# A nanobody against the sheet and helix of HPr

The nanobody covers a stretch of β-sheet on the phosphocarrier protein HPr from Rossellomorea, along with a neighboring loop and helix that carry acidic side chains. All structures here are computed, and the effect of each change is likewise predicted rather than measured.

Target sequence: MRVQKVNICLIRGLSATNTSYFVQRARSFSSHVTLYKEGCCANGKDLMEVLDLDVRFGNHVTVMTEGEDESHAIVALVALLSGS

Starting nanobody: QVQLVESGGGLVQAGGSLRLSCAASGFSLSFAVLAWFRRAPGKEREFVAAIQWFFGNTYYADSVKGRFTISRDHAKNTVSLQMNSLRPEDTAVYYCAAARSGTRYPAREEKYDYWGQGTRVTVSA

Predicted starting complex, target first:
């Protein structure tokens, strides 16, 4: 299990385009992916759930990964949320 | 192997109380949302209550608010539903369900990956 809190540095936050990239990347891993923001969790592999989380520039989001490739998943997904 | 095992169902008089338990095994609960759904005879399955395992946030159907309490026990990996002020319309088979990666929409049954076999609750007039 890996857990990391991220300060969102994407100027447009998780827009429709950024969310599509995030979810596509999350689905490439066998690990389970969960996002948490302000009392709400979302399945990181579900496009509508991530969109409806309403992640904006400057928000704090917790990324959680669990599975065989959890360490690679957390690194890749945190990089996307950080604008890398 | 993922398992959800409900217990605590039975026959109770209207106005009485009953406590259901759901034992979870075979997966990490850390990110899960655990829920109770019920199906009354001749009706569709409906949402009752949910709890986010890690953060403890709870959600209730309007029909049970103030009467039912969902809780978790980290040591036993169990979720419980305390049902007070029971009414004949609460008669149903109660199912434990889990969304292993969590869900933004705990009342939507299609979000749940795993289901128990159910426990019957009968509330007599």

Residues are numbered sequentially along each chain, not by an antibody convention. Each trial alters the template, meaning the best design so far.

## CDR3 and the acidic patch

The first trial puts arginine in place of the binder's Tyr105, and predicted affinity comes out far behind the template's. Tyrosine rests against the target's Glu49 and Asp52 and hydrogen-bonds to Asp52. Arginine might seem suited to these acids, but the variant cannot be placed reliably, suggesting that charge is no substitute for the ring's fit.

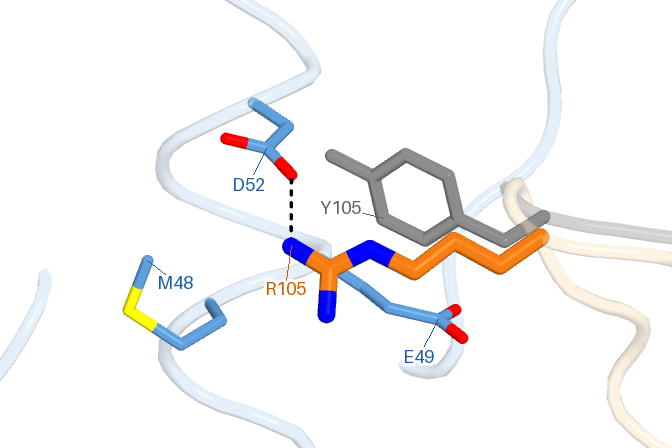
Arginine (new, orange) replaces Tyr105 (old, gray) near target Met48, Glu49 and Asp52 (blue). Throughout, dashed lines are the polar contacts of just the one model drawn; the description keeps to bonds found in a majority of the models.

With serine in place of Lys111, the binder is predicted to hold far more loosely than the template. Lysine forms salt bridges with the target's Asp46 and Glu49. Serine, short and uncharged, can form neither.

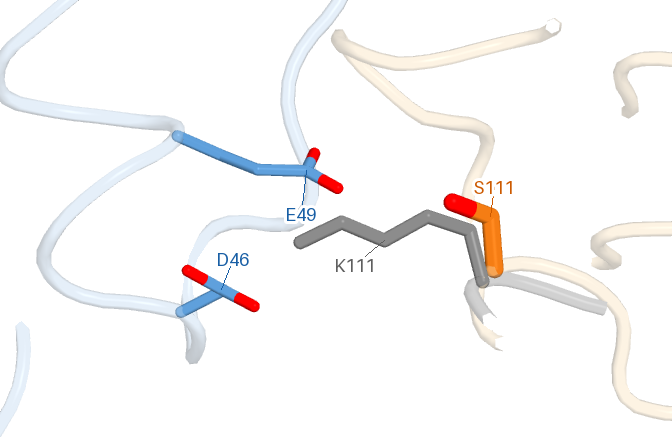
Serine replaces Lys111 near target Asp46 and Glu49.

Modelled binding with proline in place of Gly102 is far worse than the template's. Glycine only grazes the target's Cys41, Asn43 and Glu49. Its value may lie in allowing a backbone shape, or a close approach, that proline's ring prevents.

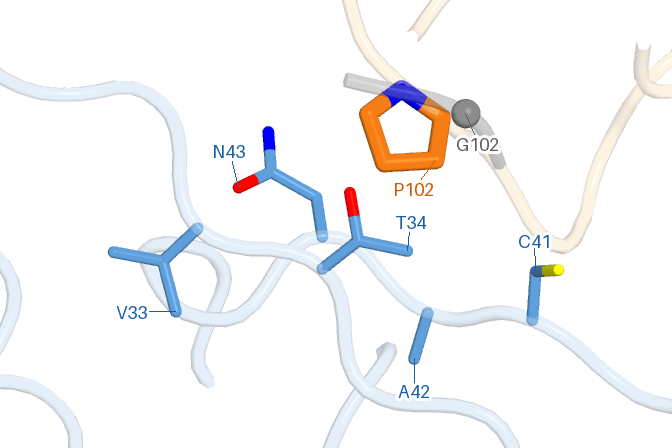
Proline replaces Gly102 near target Thr34, Cys41 and Asn43.

With lysine in place of Thr103, binding is expected to fall sharply. Threonine hydrogen-bonds to the target's Glu49, whereas the variant has no dependable bound arrangement. A long side chain may fit poorly here even when its charge complements the target.

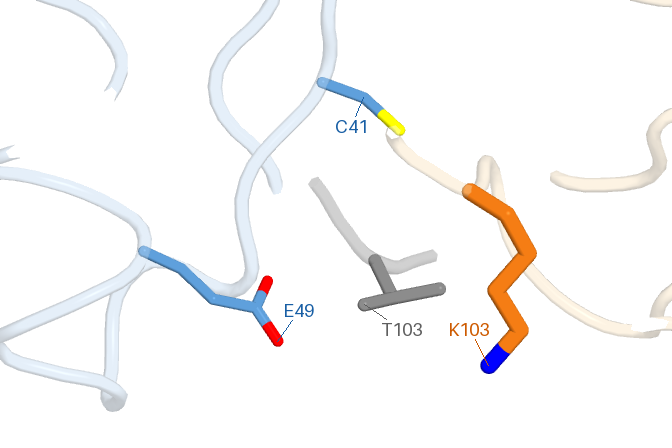
Lysine replaces Thr103 near target Cys41 and Glu49.

Arginine in place of Lys111 leaves predicted affinity far behind the template's. The positive charge survives, so the bridges to the target's Asp46 and Glu49 may also depend on geometry: lysine ends in a compact amine, arginine in a broad, flat group.

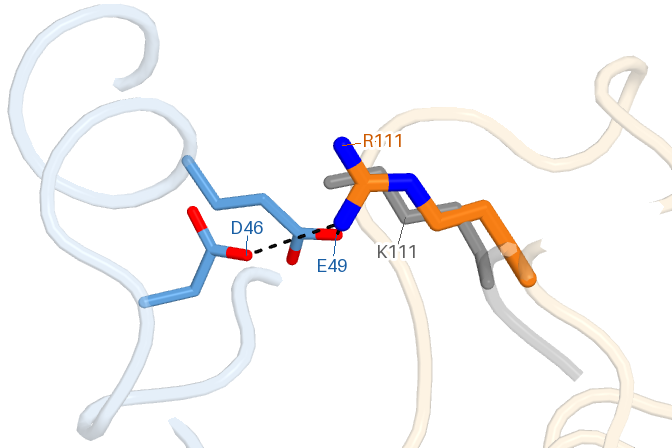
Arginine replaces Lys111 near target Asp46 and Glu49.

## CDR2 and CDR3 along the strands

With asparagine in place of Arg100, the binder is predicted to be about on par with the template. The hydrogen bond to the target's His32 remains, though the packing against it goes. Elsewhere, the binder's Phe55 gains contact with target Met64, and its Asn57 trades a hydrogen bond to the target's Gly39 backbone for one to Tyr36, while resting against Gly39. These shifts may offset one another, and the template keeps arginine.

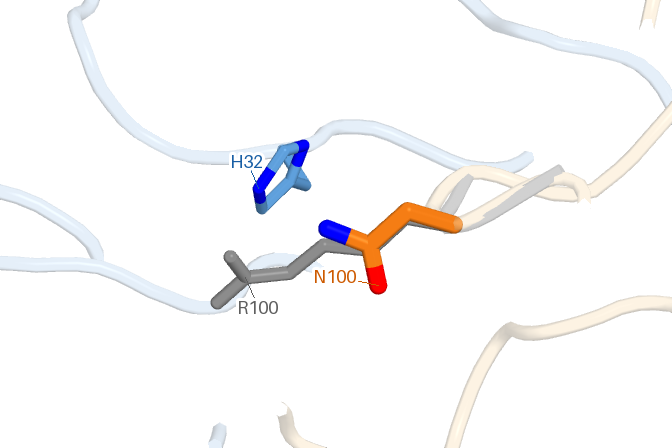
Asparagine replaces Arg100 near target His32.

Computed binding with glutamine in place of Asn57 is roughly level with the template's, and the change is not kept. Asparagine hydrogen-bonds to the backbone of the target's Gly39, while the longer glutamine finds no lasting partner. That bond therefore seems dispensable in this setting.

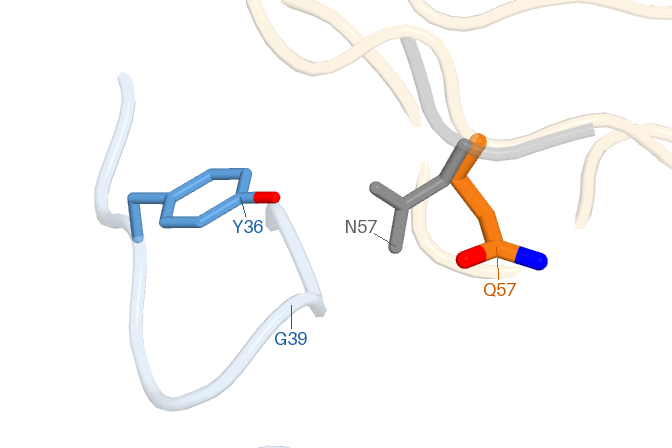
Glutamine replaces Asn57 near target Tyr36 and Gly39.

With aspartate in place of Ser101, binding is expected to decrease. On the target, serine hydrogen-bonds to His32, lies against Asn43 and uses its backbone to bond with Thr34. The variant's placement is uncertain, but a charged group may be costly to shield from water here.

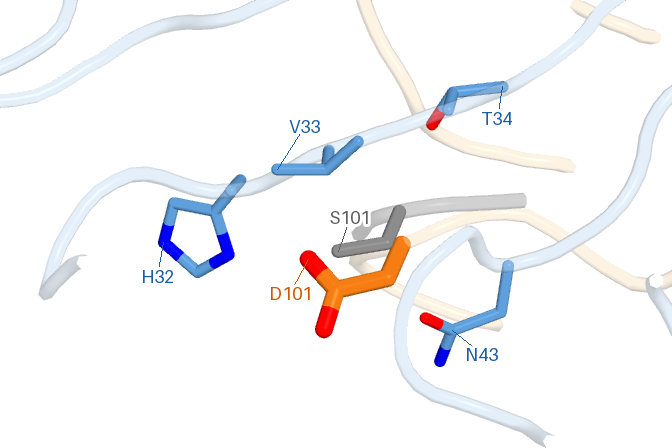
Aspartate replaces Ser101 near target His32, Thr34 and Asn43.

Leucine in place of Phe55 comes out behind the template in predicted affinity. Phenylalanine lies against the target's Tyr36. Leucine is also hydrophobic, but probably offers that aromatic neighbor a poorer surface than a flat ring does.

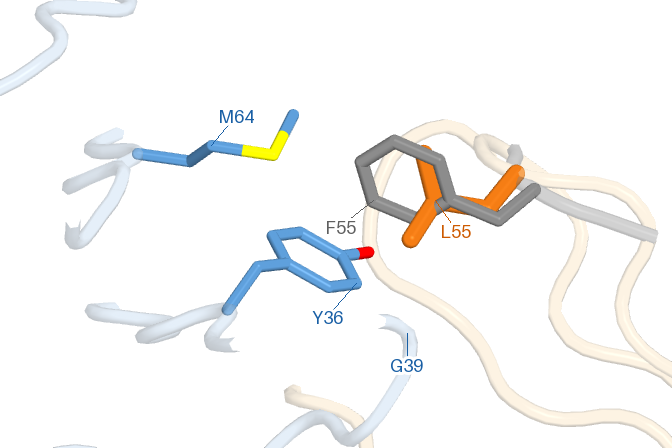
Leucine replaces Phe55 near target Tyr36, Gly39 and Met64.

Proline in place of Arg104 gives a far looser predicted complex. Arginine contacts the target's Cys40, Ala42 and Glu49, and its backbone hydrogen-bonds to Glu49 and to the backbone of Cys41. Proline lacks an amide hydrogen and restricts the chain, so it probably disrupts this pairing.

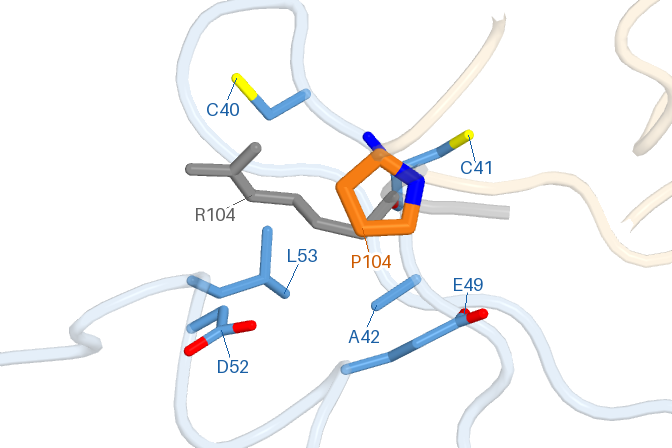
Proline replaces Arg104 near target Cys40, Cys41, Ala42 and Glu49.

## Polar contacts around the sheet

Modelled binding with threonine in place of Ser28 is better than that of the template, until now the starting design. Serine hydrogen-bonds to the target's Glu66, whereas threonine nestles against it. The added methyl group may provide a fit worth more than that bond. Thr28 is carried forward.

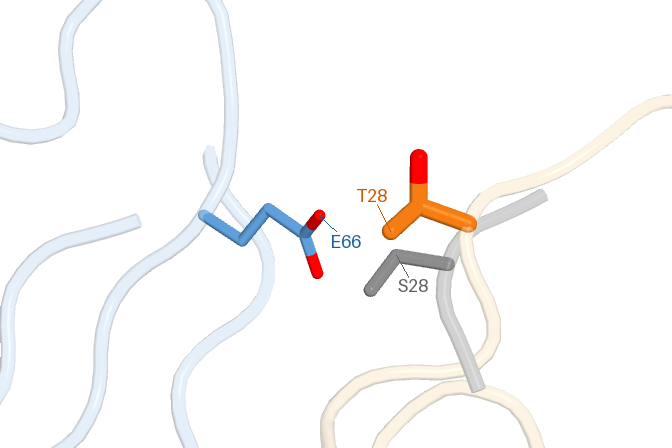
Threonine replaces Ser28 near target Glu66.

With threonine in place of Asn57, binding is expected to decrease relative to the new template. The hydrogen bond to the target's Gly39 backbone gives way to a glancing contact. Glutamine lost that bond without a clear penalty, so the contacts alone do not explain this result.

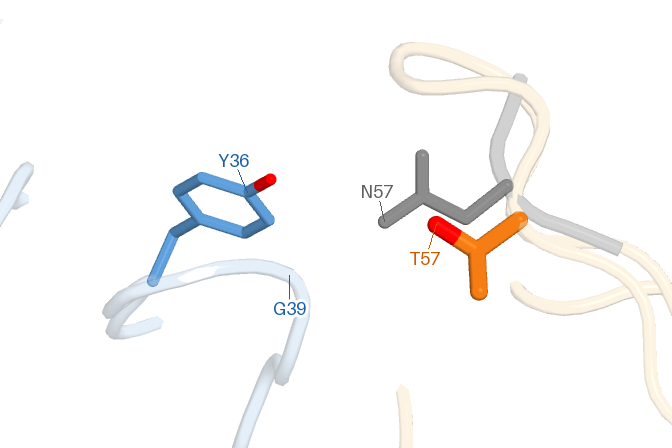
Threonine replaces Asn57 near target Tyr36 and Gly39.

Arginine in place of Ser101 puts predicted affinity far behind the template's. Serine sits among the target's His32, Thr34 and Asn43, and no convincing complex emerges with arginine. Since larger residues of either charge do worse, this site appears to prefer something small and neutral.

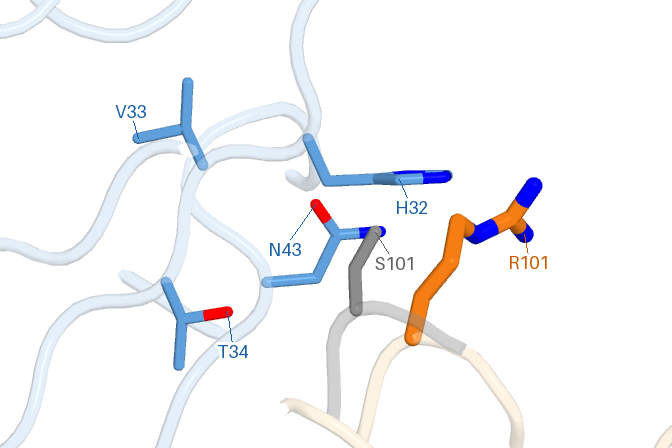
Arginine replaces Ser101 near target His32, Thr34 and Asn43.

## The hydrophobic face of the sheet

With isoleucine in place of Phe31, the binder is predicted to be far looser than the template. The ring covers the target's Met1, Val3, Thr34 and Met64, while the variant's contacts cannot be assigned with confidence. Isoleucine branches right beside the backbone, which may be an awkward shape for this site.

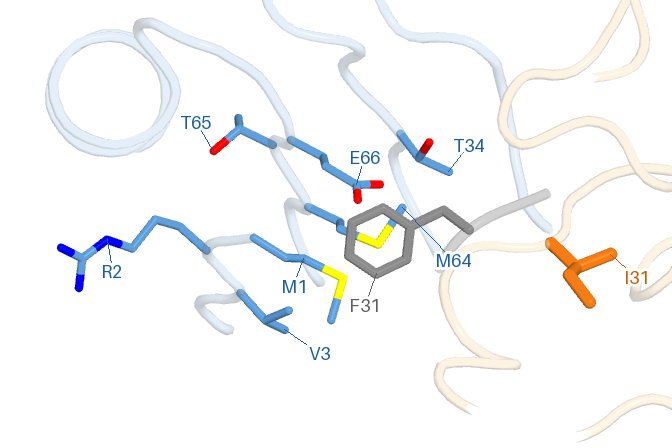
Isoleucine replaces Phe31 near target Met1, Val3, Thr34 and Met64.

Computed binding with tryptophan in place of Phe55 is far better than the template's. Tryptophan keeps the contact with the target's Tyr36 and also reaches Met64, while the binder's Asn57 gains a hydrogen bond to Tyr36. Together with the leucine trial at this position, this suggests that a broad aromatic surface suits the site. Trp55 joins Thr28 in the template.

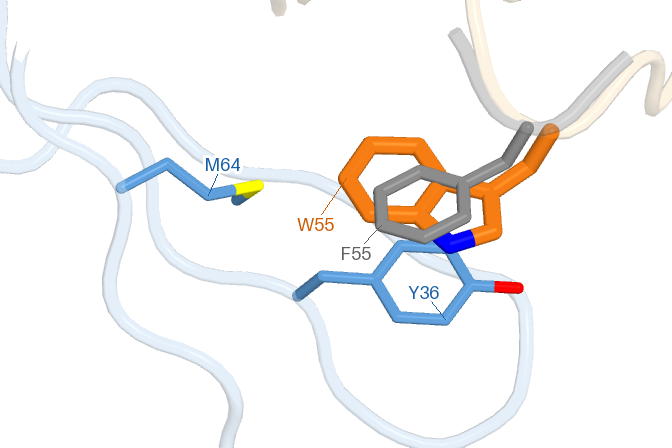
Tryptophan replaces Phe55 near target Tyr36 and Met64.

With leucine in place of Phe31, binding is expected to increase. On the target, leucine gives up Val3, retains Met1, Thr34 and Met64, and adds His32, Val33, Thr65 and Glu66. The binder's Ser30 loses a hydrogen bond to target Glu66 but meets Met1, and its Trp55 now touches target Thr62. Leucine is the same size as isoleucine but branches one carbon farther out, so shape probably explains their opposite outcomes. Leu31 enters the template.

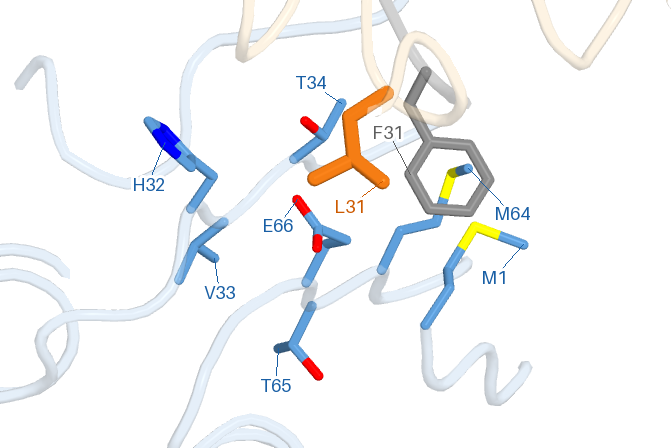
Leucine replaces Phe31 near target Met1, His32, Thr34, Met64 and Glu66.

## CDR3 around the target's Glu49

Glutamine in place of Thr103 comes out far behind the template in predicted affinity. Glutamine could in principle replace threonine's hydrogen bond to the target's Glu49, yet the variant finds no reliable placement. As with lysine, extra length is a plausible cause.

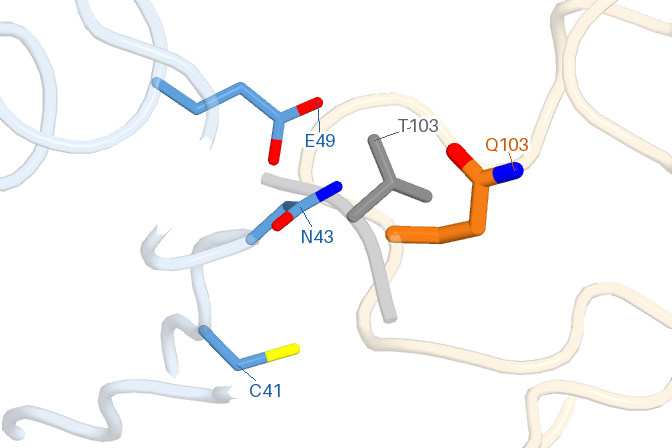
Glutamine replaces Thr103 near target Cys41, Asn43 and Glu49.

With leucine in place of Lys111, the binder is predicted to hold far more loosely than the template. Leucine supplies hydrocarbon bulk but cannot form salt bridges with the target's Asp46 and Glu49, probably leaving those acids poorly compensated.

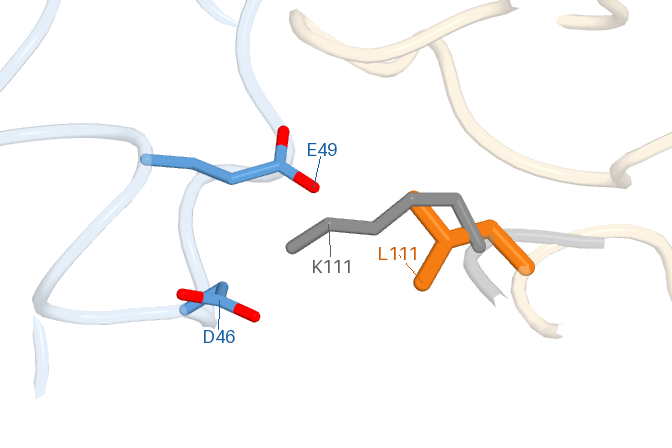
Leucine replaces Lys111 near target Asp46 and Glu49.

## The whole interface

The best design of the series carries Thr28, Leu31 and Trp55. It is predicted to bind far better than the starting nanobody, and its interface is modelled with confidence.

Final nanobody: QVQLVESGGGLVQAGGSLRLSCAASGFTLSLAVLAWFRRAPGKEREFVAAIQWFWGNTYYADSVKGRFTISRDHAKNTVSLQMNSLRPEDTAVYYCAAARSGTRYPAREEKYDYWGQGTRVTVSA

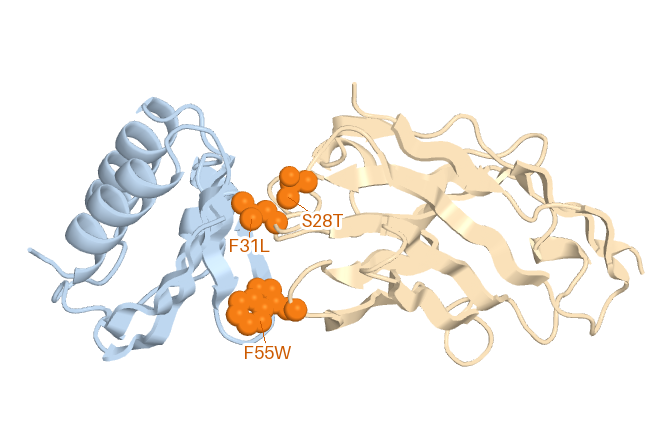
The final complex shows the target in pale blue and the binder in pale orange, with side chains that differ from the start as orange spheres.

Over the sheet, the predictions favor close, well-shaped packing. That means threonine at binder position 28 against target Glu66, leucine at 31 against target Met1, Thr34 and Met64, and a large aromatic side chain at 55 spanning target Tyr36 and Met64. Hydrophobicity alone seems insufficient, since isoleucine at 31 and leucine at 55 are disfavored. Binder position 100 accepts asparagine, and 57 accepts glutamine but fares worse with threonine.

In CDR3, the predictions favor keeping the small Ser101 and Gly102, the short hydroxyl-bearing Thr103 beside target Glu49, and a backbone at 104 that can pair with target Cys41. They also favor Tyr105 against target Glu49 and Asp52, and Lys111 bridging target Asp46 and Glu49. They argue against proline at 102 or 104, longer side chains at 101 or 103, and adding positive charge simply because the patch is acidic.